# Recognition of a PAS Domain Helix and Its Neighboring Strands by an Antibody Fv

The target is the PAS domain-containing protein from *Dietzia timorensis*.

Target sequence: MPMVVFNHQGVIIDVNDAFADVLGRLRGDLLGIPGRDLGFVNVESKLDDALLWLFAGVTESLSVCCQLTSGEGLPVWTEMHMSVSIGRDHSEVLAIVQDRTDEMWDSGSSRDFGS

Starting antibody, heavy and light variable domains: VH: QVQLVQSGSEVKKPGASVKVSCKASGYTLDSHILSWVRQAPGQGLEWMGWIAPSLGRAKYGNNLQGRVTVTTDTSTATAYMEVRSLTSDDTAVYYCARDDGRRGDGGMDVWGQGTLVTVSS VL: DVVMTQSPLSLPVTLGQPASISCRSSQSLLHSDGNTFLNWFQQRPGQSPRRLIYKVSNRASGVPDRFSGSGSGTTFTLKISRVEAEDVGIYYCMQETPQGNTFGQGTKVEIK

Backbone model:
């Protein structure tokens, strides 16, 4: 199950191997970068907006459809299920990530990816 | 008890900038998002943007992005909104409003009194 | 992106009679957390807006019980069970999303 953790500044502080595999990138290359930098070039990323809402305390959980960028520069269509947790010294957001790229190619289904 | 008190009305020339202040009392400024809304004479309400003071991050409406900057000073419990490159279309009453916070009760429960900004040639 | 459309834009009413204002969104306002952030505001002549209803149907503190909100998805309604002279003003719906907030155009309520 692909997972990523953001700190209150929106920076990646942890990922598992499954998430690194979704993006085709090394775990060490993902740690310490802002989540907004995962977004696909020329597509508005909903990830940063959702993180702002979660960290500002508007809601405790939120799901969004996000286009991310693979290590090869290709789009990866994801659905992110995010929740706020109280971590070490302050809030963190855990995201459980579903790779929807094959579904977008196979079905052309109308998800919120093209909002 | 909870109050937002704004700076006084202003008259500006086209091309100038205006900075409106919004002082919060009765609550901790960084516990909620703060929104800015404007209303041109005889027109409806237009959301301009918000700031999350605890994060120092802002989000702006699409029609004003680039000319508007919102900031906060938590030490003085004061928020600021600046509009640059004013035109006559910016003549409006500008409001600050306390938006969503940890309680998740929906937004804009407390409004400032409004600040009239008149842009005249 | 979310467009909020109010109907009617002008609502002349008789004192003591009910009034109903509709608000429609261009997309569903149901968020994945189960919340719908749809609010109603009243602006009396010469005053700042005042929140009446939050999260579709919750009456804000100090708002008379003649005001009620309802709806789901894309269609929402504000009702005034018996209009009073002090209810004259402009009423706005507003939605909230992570991408920003959007007001309806407003509905002007006047006494006939």
């Amino acid at each position: 199950m692909p997972m990523v953790v953001f700190n209150h500044q929106g920076v990646i502080i942890d990922v598992n191997d499954a998430f690194a595999d979704v993006l085709g990138r090394l775990r060490g290359d993902l740690l310490g970068i802002p989540g907004r930098d995962l977004g696909f070039v020329n597509v508005e990323s909903k990830l940063d907006d959702a993180l702002l809402w979660l960290f500002a305390g508007v809601t405790e959980s939120l799901s969004v459809c996000c286009q991310l960028t693979s290590g090869e520069g290709l789009p990866v269509w994801t659905e992110m299920h995010m929740s706020v947790s109280i971590g070490r010294d302050h809030s963190e957001v855990l995201a459980i990530v579903q790779d929807r790229t094959d579904e977008m190619w196979d079905s052309g289904s109308s998800r919120d990816f093209g909002s | 008890q909870v109050q937002l008190v704004q700076s006084g009305s202003e008259v500006k020339k086209p091309g100038a900038s205006v900075k409106v202040s919004c002082k919060a009392s009765g609550y901790t400024l960084d516990s909620h998002i703060l929104s800015w809304v404007r209303q041109a004479p005889g027109q409806g309400l237009e959301w301009m943007g918000w700031i999350a003071p605890s994060l120092g991050r802002a989000k702006y409406g699409n029609n004003l992005q680039g000319r508007v900057t919102v900031t906060t000073d938590t030490s003085t419990a004061t928020a600021y909104m600046e509009v640059r490159s004013l035109t006559s279309d910016d003549t409006a009453v500008y409001y600050c409003a306390r938006d969503d916070g940890r309680r998740g009760d929906g937004g804009m429960d407390v409004w400032g009194q409004g600040t009239l900004v008149t842009v005249s040639s | 992106d979310v467009v909020m459309t109010q109907s009617p834009l002008s609502l002349p009413v008789t004192l003591g009679q009910p009034a109903s204002i509709s608000c429609r969104s261009s997309q569903s306002l149901l968020h994945s957390d189960g919340n719908t952030f749809l609010n109603w505001f009243q602006q009396r002549p010469g005053q700042s807006p005042r929140r009446l209803i939050y999260k579709v149907s919750n009456r804000a503190s100090g708002v008379p019980d003649r005001f009620s909100g309802s709806g789901s998805g894309t269609t929402f309604t504000l009702k005034i069970s018996r209009v009073e002279a002090e209810d004259v003003g402009i009423y706005y719906c507003m939605q909230e999303t992570p991408q920003g907030n959007t007001f309806g155009q407003g509905t002007k309520v006047e006494i006939k």

Residues are numbered sequentially along each chain. All structures here were computed, and the changes in binding reflect how a structure prediction model scored each mutant's interface; nothing was measured.

## Light-chain loops around target W53

The first mutant combined heavy A52→N, light H31→W and light P98→Y. In the starting antibody, the first reference, heavy A52 only grazed target A56, light H31 lay against target W53, and light P98 covered target D49 and W53. Together the changes were predicted to destabilize the complex severely, and the reference stood. The model could not place the mutant reliably, so no new contacts can be read. Bulkier aromatic rings at two light-chain sites may have crowded the surface, but the three changes cannot be separated.

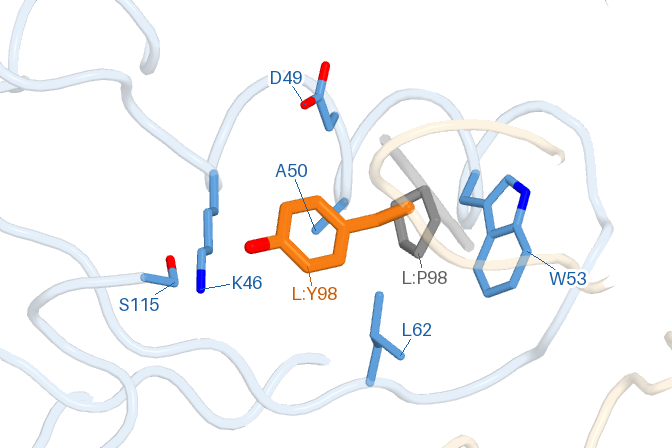
Light P98→Y, with the mutant laid onto the reference pose: old side chain gray, new one orange, and target K46, D49, A50, W53, L62 and S115 blue. Throughout, dashed lines are the polar contacts of just the one model drawn; only those that persist from model to model count as bonds in the text.

The next mutant carried one change, light T97→K, in CDR-L3. T97 had made only slight contact with target W53. The mutant was predicted to destabilize the complex, and the reference was kept. The K97 side chain reached the backbone of target S115 and hydrogen-bonded there, while heavy W50 lost its packing against target W53. The new polar contact probably did not repay that lost aromatic contact.

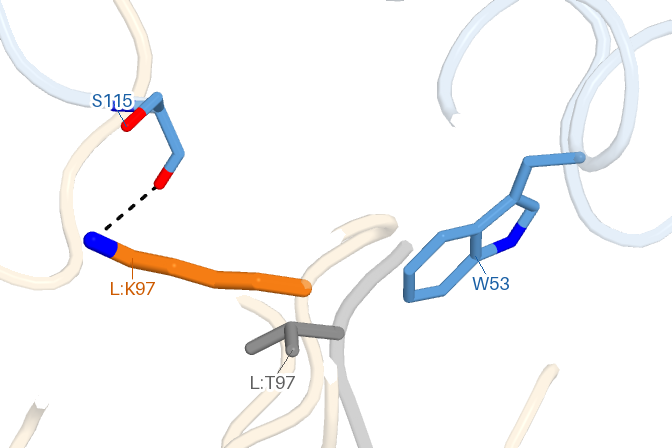
Light T97→K, with target W53 and S115.

Heavy K59→R, light D33→G and light P98→K were then combined. Heavy K59 had formed a salt bridge with target D49, light D33 had hydrogen-bonded to target T59, and light P98 had covered target D49 and W53. A large predicted destabilization followed, and the reference did not change. No dependable arrangement emerged. Glycine has no side chain with which to replace the D33 hydrogen bond, a plausible part of the loss, though the other changes may have contributed.

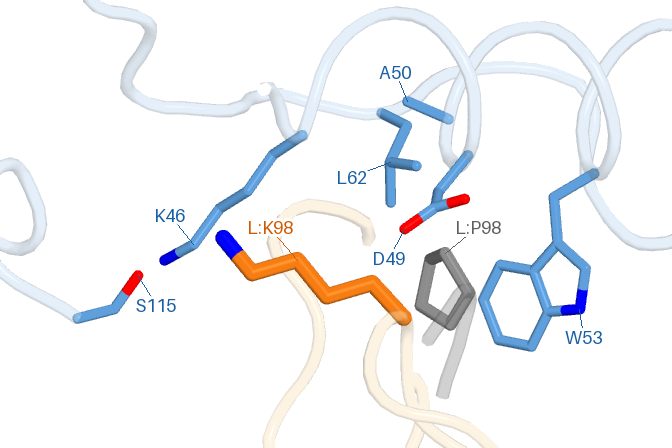
Light P98→K, with the mutant laid onto the reference pose, and target K46, D49, A50, W53, L62 and S115.

Another mutant joined heavy D100→K to light F37→Y and light P98→G. Heavy D100 had rested on target V58, light F37 on target W53, and light P98 on target D49 and W53. This set, too, was predicted to destabilize the complex strongly, leaving the reference in place. Again the model gave no trustworthy pose. Glycine at 98 would offer W53 less cover than proline, but the trio does not show which change mattered.

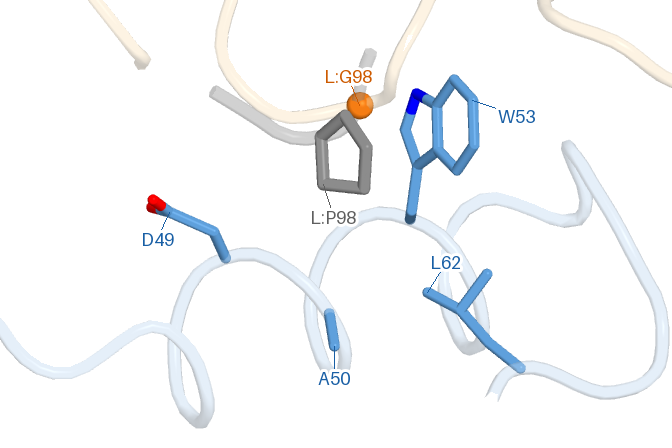
Light P98→G, with the mutant laid onto the reference pose, and target D49, A50, W53 and L62.

## Heavy-chain loops along the target helix

Heavy A52→L was tested with light F37→Y and light T97→S. In the reference, heavy A52 scarcely met target A56, light F37 lay on target W53, and light T97 touched W53 only lightly. The mutant was predicted to stabilize the complex and became the new reference. Heavy L52 now packed against target L52, F55 and A56, while light Y37 covered both W53 and V58. Light S97 still made only slight contact, and heavy D100 lost V58. The larger nonpolar side chain at heavy 52 suits this greasy patch and may explain much of the gain, but the changes were not tested separately here.

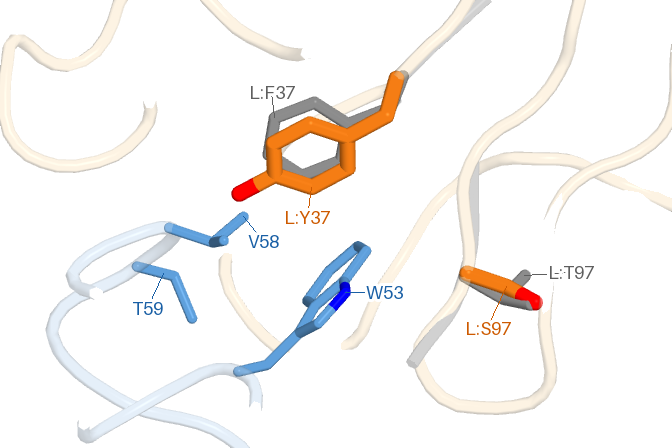
Light F37→Y and T97→S, with target W53, V58 and T59.

The following mutant altered CDR-H3 at heavy D99→Y and R102→L, along with light P98→Q. Heavy D99 had brushed target V58, heavy R102 had skimmed F55, A56 and G57, and light P98 had sat firmly on D49 and W53. The combination was predicted to be strongly destabilizing, so the reference was retained. The mutant's binding mode remained unresolved. Since P98 had the firmest contacts of the three, its replacement by a polar side chain is one reasonable suspect, not a proven cause.

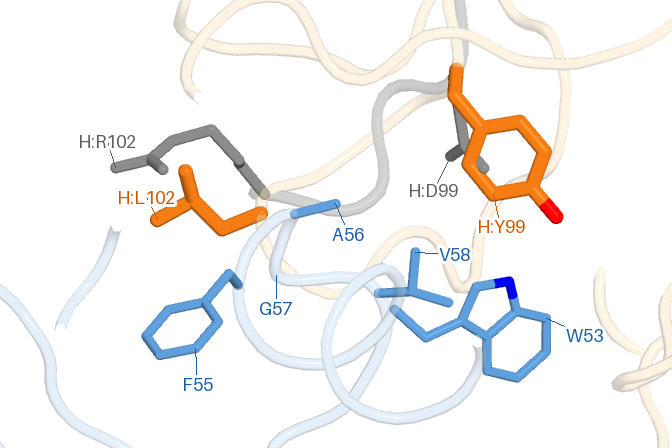
Heavy R102→L and D99→Y, with the mutant laid onto the reference pose, and target W53, F55, A56, G57 and V58.

In CDR-H2, heavy R57→D and K59→Y were changed together. Heavy R57 had paired with target D48 while lying close to the like-charged target R36; heavy K59 had formed salt bridges with target E44 and D49. The pair was predicted to destabilize the complex greatly, and the reference held. No reliable pose was obtained. The likely reason is charge: D57 would face an acidic neighbor, and Y59 carries no positive charge to pair with E44 or D49.

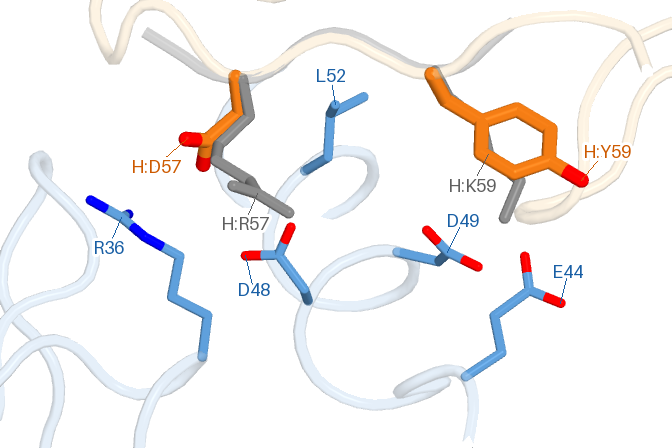
Heavy R57→D and K59→Y, with the mutant laid onto the reference pose, and target R36, E44, D48, D49 and L52.

## CDR-L1 between W53 and the target strands

Heavy R57→K was next combined with light S32→R and Y37→R. Heavy R57 had its salt bridge with target D48, the light S32 side chain hydrogen-bonded to the backbone of target S63, and light Y37 covered W53 and V58. The mutant was predicted to destabilize the complex, and the reference was unchanged. The antibody settled in a different pose: heavy K57 met L62 and S63, light R32 paired with E60, and light R37 hydrogen-bonded to the backbone of A56. Putting a charged chain where an aromatic ring had covered W53 probably hurt, although the shift in pose blurs any comparison.

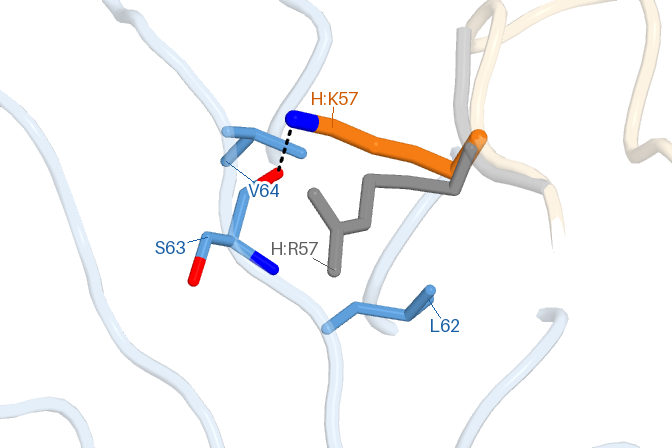
Heavy R57→K, with the old antibody laid onto the new pose, and target L62, S63 and V64.

Light Y37→F was tried alone. Y37 had packed against target W53 and V58. The predicted stability of the complex was essentially unchanged, and the reference stayed as it was. F37 kept both contacts, and heavy D100 regained V58. The aromatic ring thus appears to matter more here than tyrosine's hydroxyl group.

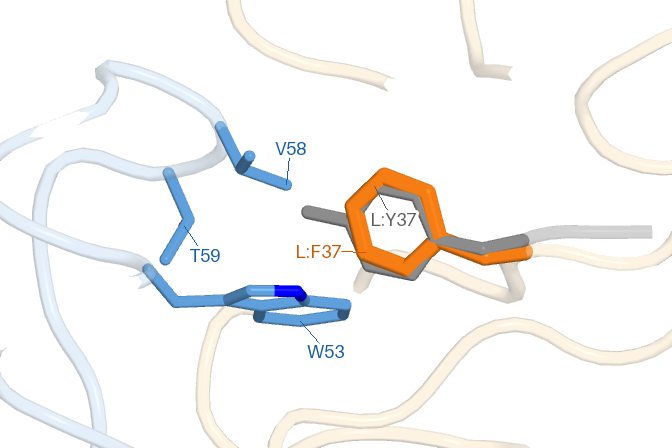
Light Y37→F, with target W53, V58 and T59.

Light H31→L was also a single change. In the reference, H31 had little more than a passing contact with target W53. The mutant was predicted to stabilize the complex and was carried forward as the reference. L31 packed against both W53 and F113. A nonpolar side chain probably suits these two aromatic residues better than histidine did.

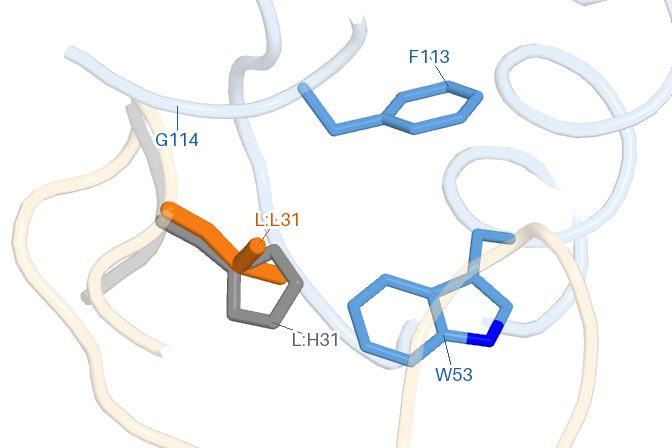
Light H31→L, with target W53, F113 and G114.

## CDR-H2 and CDR-H3 near H8 and V58

The next mutant paired heavy L55→T with heavy D100→A. Heavy L55 had lain against target H8 and Q9, while D100 had no lasting contact with the target. The pair was predicted to stabilize the complex, and the mutant became the reference. T55 kept H8 but not Q9, A100 settled on V58, and heavy L52 regained packing against target F55. Replacing a charged side chain with a small nonpolar one beside V58 is a sensible explanation, though the part played by T55 remains unknown.

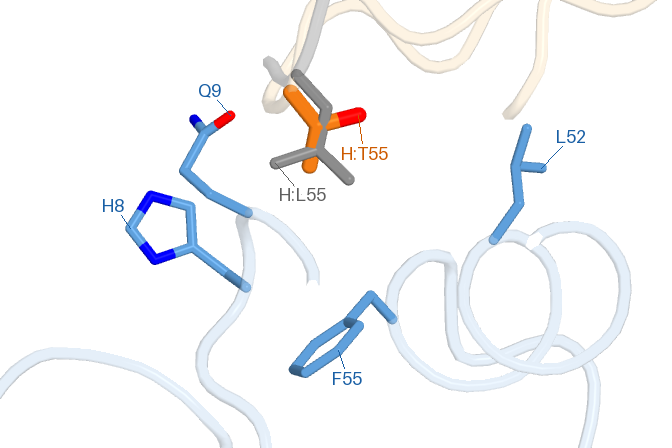
Heavy L55→T, with target H8, Q9, L52 and F55.

Heavy G101→P was then combined with light Y37→F. Heavy G101 had come near target A56, G57 and V58 without firm contact, and light Y37 had covered W53 and V58. The mutant was predicted to destabilize the complex markedly, and the reference remained. Both new residues still packed well, P101 on V58 and F37 on W53, V58 and T59, but light D33 lost L62 and light E96 lost W53. These losses do not clearly account for so large an effect. Proline's rigidity in CDR-H3 may have contributed, given that Y37→F alone had been neutral in an earlier reference.

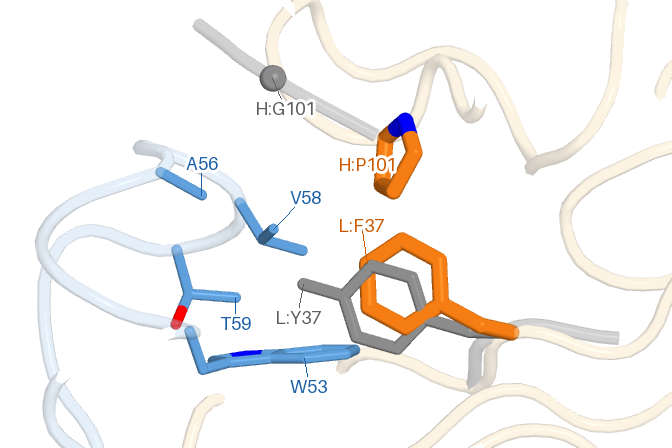
Light Y37→F and heavy G101→P, with target W53, A56, V58 and T59.

## Light-chain loops near T59, F113 and S115

Light D33→Y and P98→Y were introduced together. D33 had hydrogen-bonded to target T59 and packed beside L62; P98 had covered D49, W53 and F113. The result was a severe predicted destabilization, and the reference was not replaced. The model found no convincing placement. Both tyrosines are much larger than the residues they replaced, so crowding is possible, but neither change can be blamed alone.

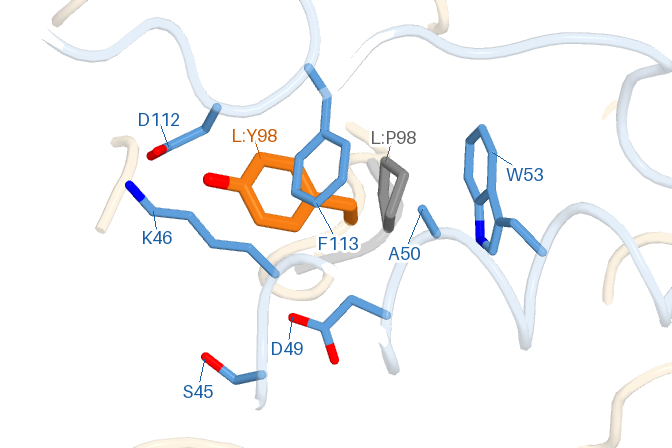
Light P98→Y, with the mutant laid onto the reference pose, and target S45, K46, D49, A50, W53, D112 and F113.

Three light-chain changes followed: L30→Q, L31→Y and S97→Y. L30 had shared a backbone-to-backbone hydrogen bond with target S115, L31 had packed on W53, and S97 had touched W53 only faintly. The set was predicted to destabilize the complex strongly, and the reference was kept. Y31 held W53 and added L62, and Y97 made no firmer contact than S97, but Q30 lost its link to S115. That loss may have contributed, yet the contacts alone do not explain the size of the effect.

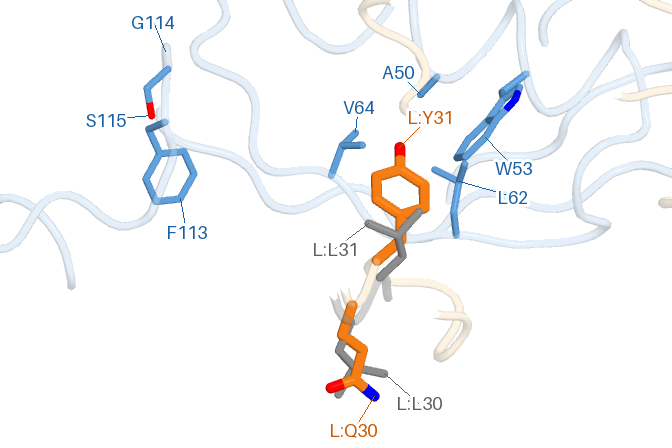
Light L31→Y and L30→Q, with target A50, W53, L62, V64, F113, G114 and S115.

Light Y37→L tested that site alone. Y37 had packed on target W53 and V58. The change was predicted to destabilize the complex, so the reference stayed. L37 kept W53 but lost V58, and light D33 no longer packed on T59 or L62. Leucine is nonpolar but lacks an aromatic ring, which probably explains why it served less well than phenylalanine had.

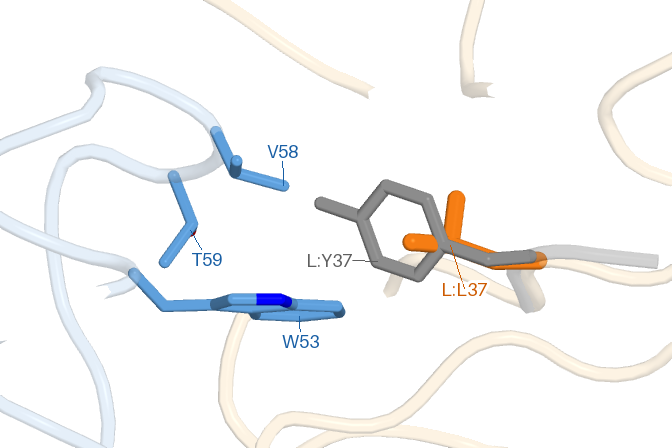
Light Y37→L, with target W53, V58 and T59.

Heavy L52→V and A100→R were combined with light D33→Y. Heavy L52 had packed on target L52, F55 and A56, heavy A100 on V58, and light D33 had hydrogen-bonded to T59. The mutant was predicted to destabilize the complex severely and was not carried forward. Its pose could not be assigned with confidence. Valine is smaller than leucine, arginine brings charge to V58, and tyrosine lacks aspartate's charge; any of these could have hurt.

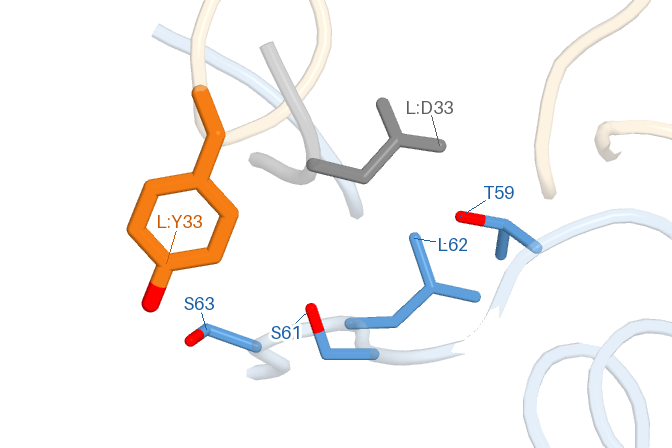
Light D33→Y, with the mutant laid onto the reference pose, and target T59, S61, L62 and S63.

## The complete complex

The best design overall was therefore the last reference, carrying heavy L52, T55 and A100 with light L31, Y37 and S97. It was predicted to be far more stable in complex than the starting antibody.

Final antibody, heavy and light variable domains: VH: QVQLVQSGSEVKKPGASVKVSCKASGYTLDSHILSWVRQAPGQGLEWMGWILPSTGRAKYGNNLQGRVTVTTDTSTATAYMEVRSLTSDDTAVYYCARDAGRRGDGGMDVWGQGTLVTVSS VL: DVVMTQSPLSLPVTLGQPASISCRSSQSLLLSDGNTYLNWFQQRPGQSPRRLIYKVSNRASGVPDRFSGSGSGTTFTLKISRVEAEDVGIYYCMQESPQGNTFGQGTKVEIK

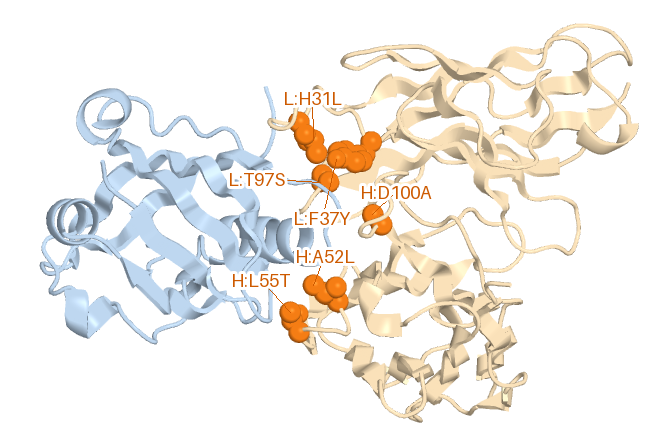
The whole final complex, with the target pale blue, the antibody pale orange, and side chains that differ from the start shown as orange spheres.

## What this target wants from a binder

The predictions favor a nonpolar center framed by a few polar contacts. Target W53 is its hub. Light 37 should be aromatic: tyrosine and phenylalanine scored alike when compared directly, while leucine was worse. Light 31 favors leucine, which reaches W53 and F113; tryptophan and tyrosine appeared only in failed combinations. Light 97 seems best kept small, since lysine alone was harmful.

Along the helix, heavy 52 appears to want a leucine-sized nonpolar side chain against target L52, F55 and A56. Heavy 100 seems to suit a small, uncharged residue beside V58. Both lessons rest on combined changes.

At the edges, the predictions support keeping a positive charge at heavy 59 for D49. Arginine at heavy 57 is also a cautious choice, although its pairing with D48 was not evident in the final complex. Light S32 and D33 supply polar contacts to S63 and T59, and light L30 bonds to S115 through its backbone. Light P98 is best left alone: each replacement tried there accompanied a severe predicted loss, though never by itself. Above all, the predictions advise against acidic residues facing D48 and D49, charged side chains over W53 or V58, and several simultaneous changes to contacts that already work.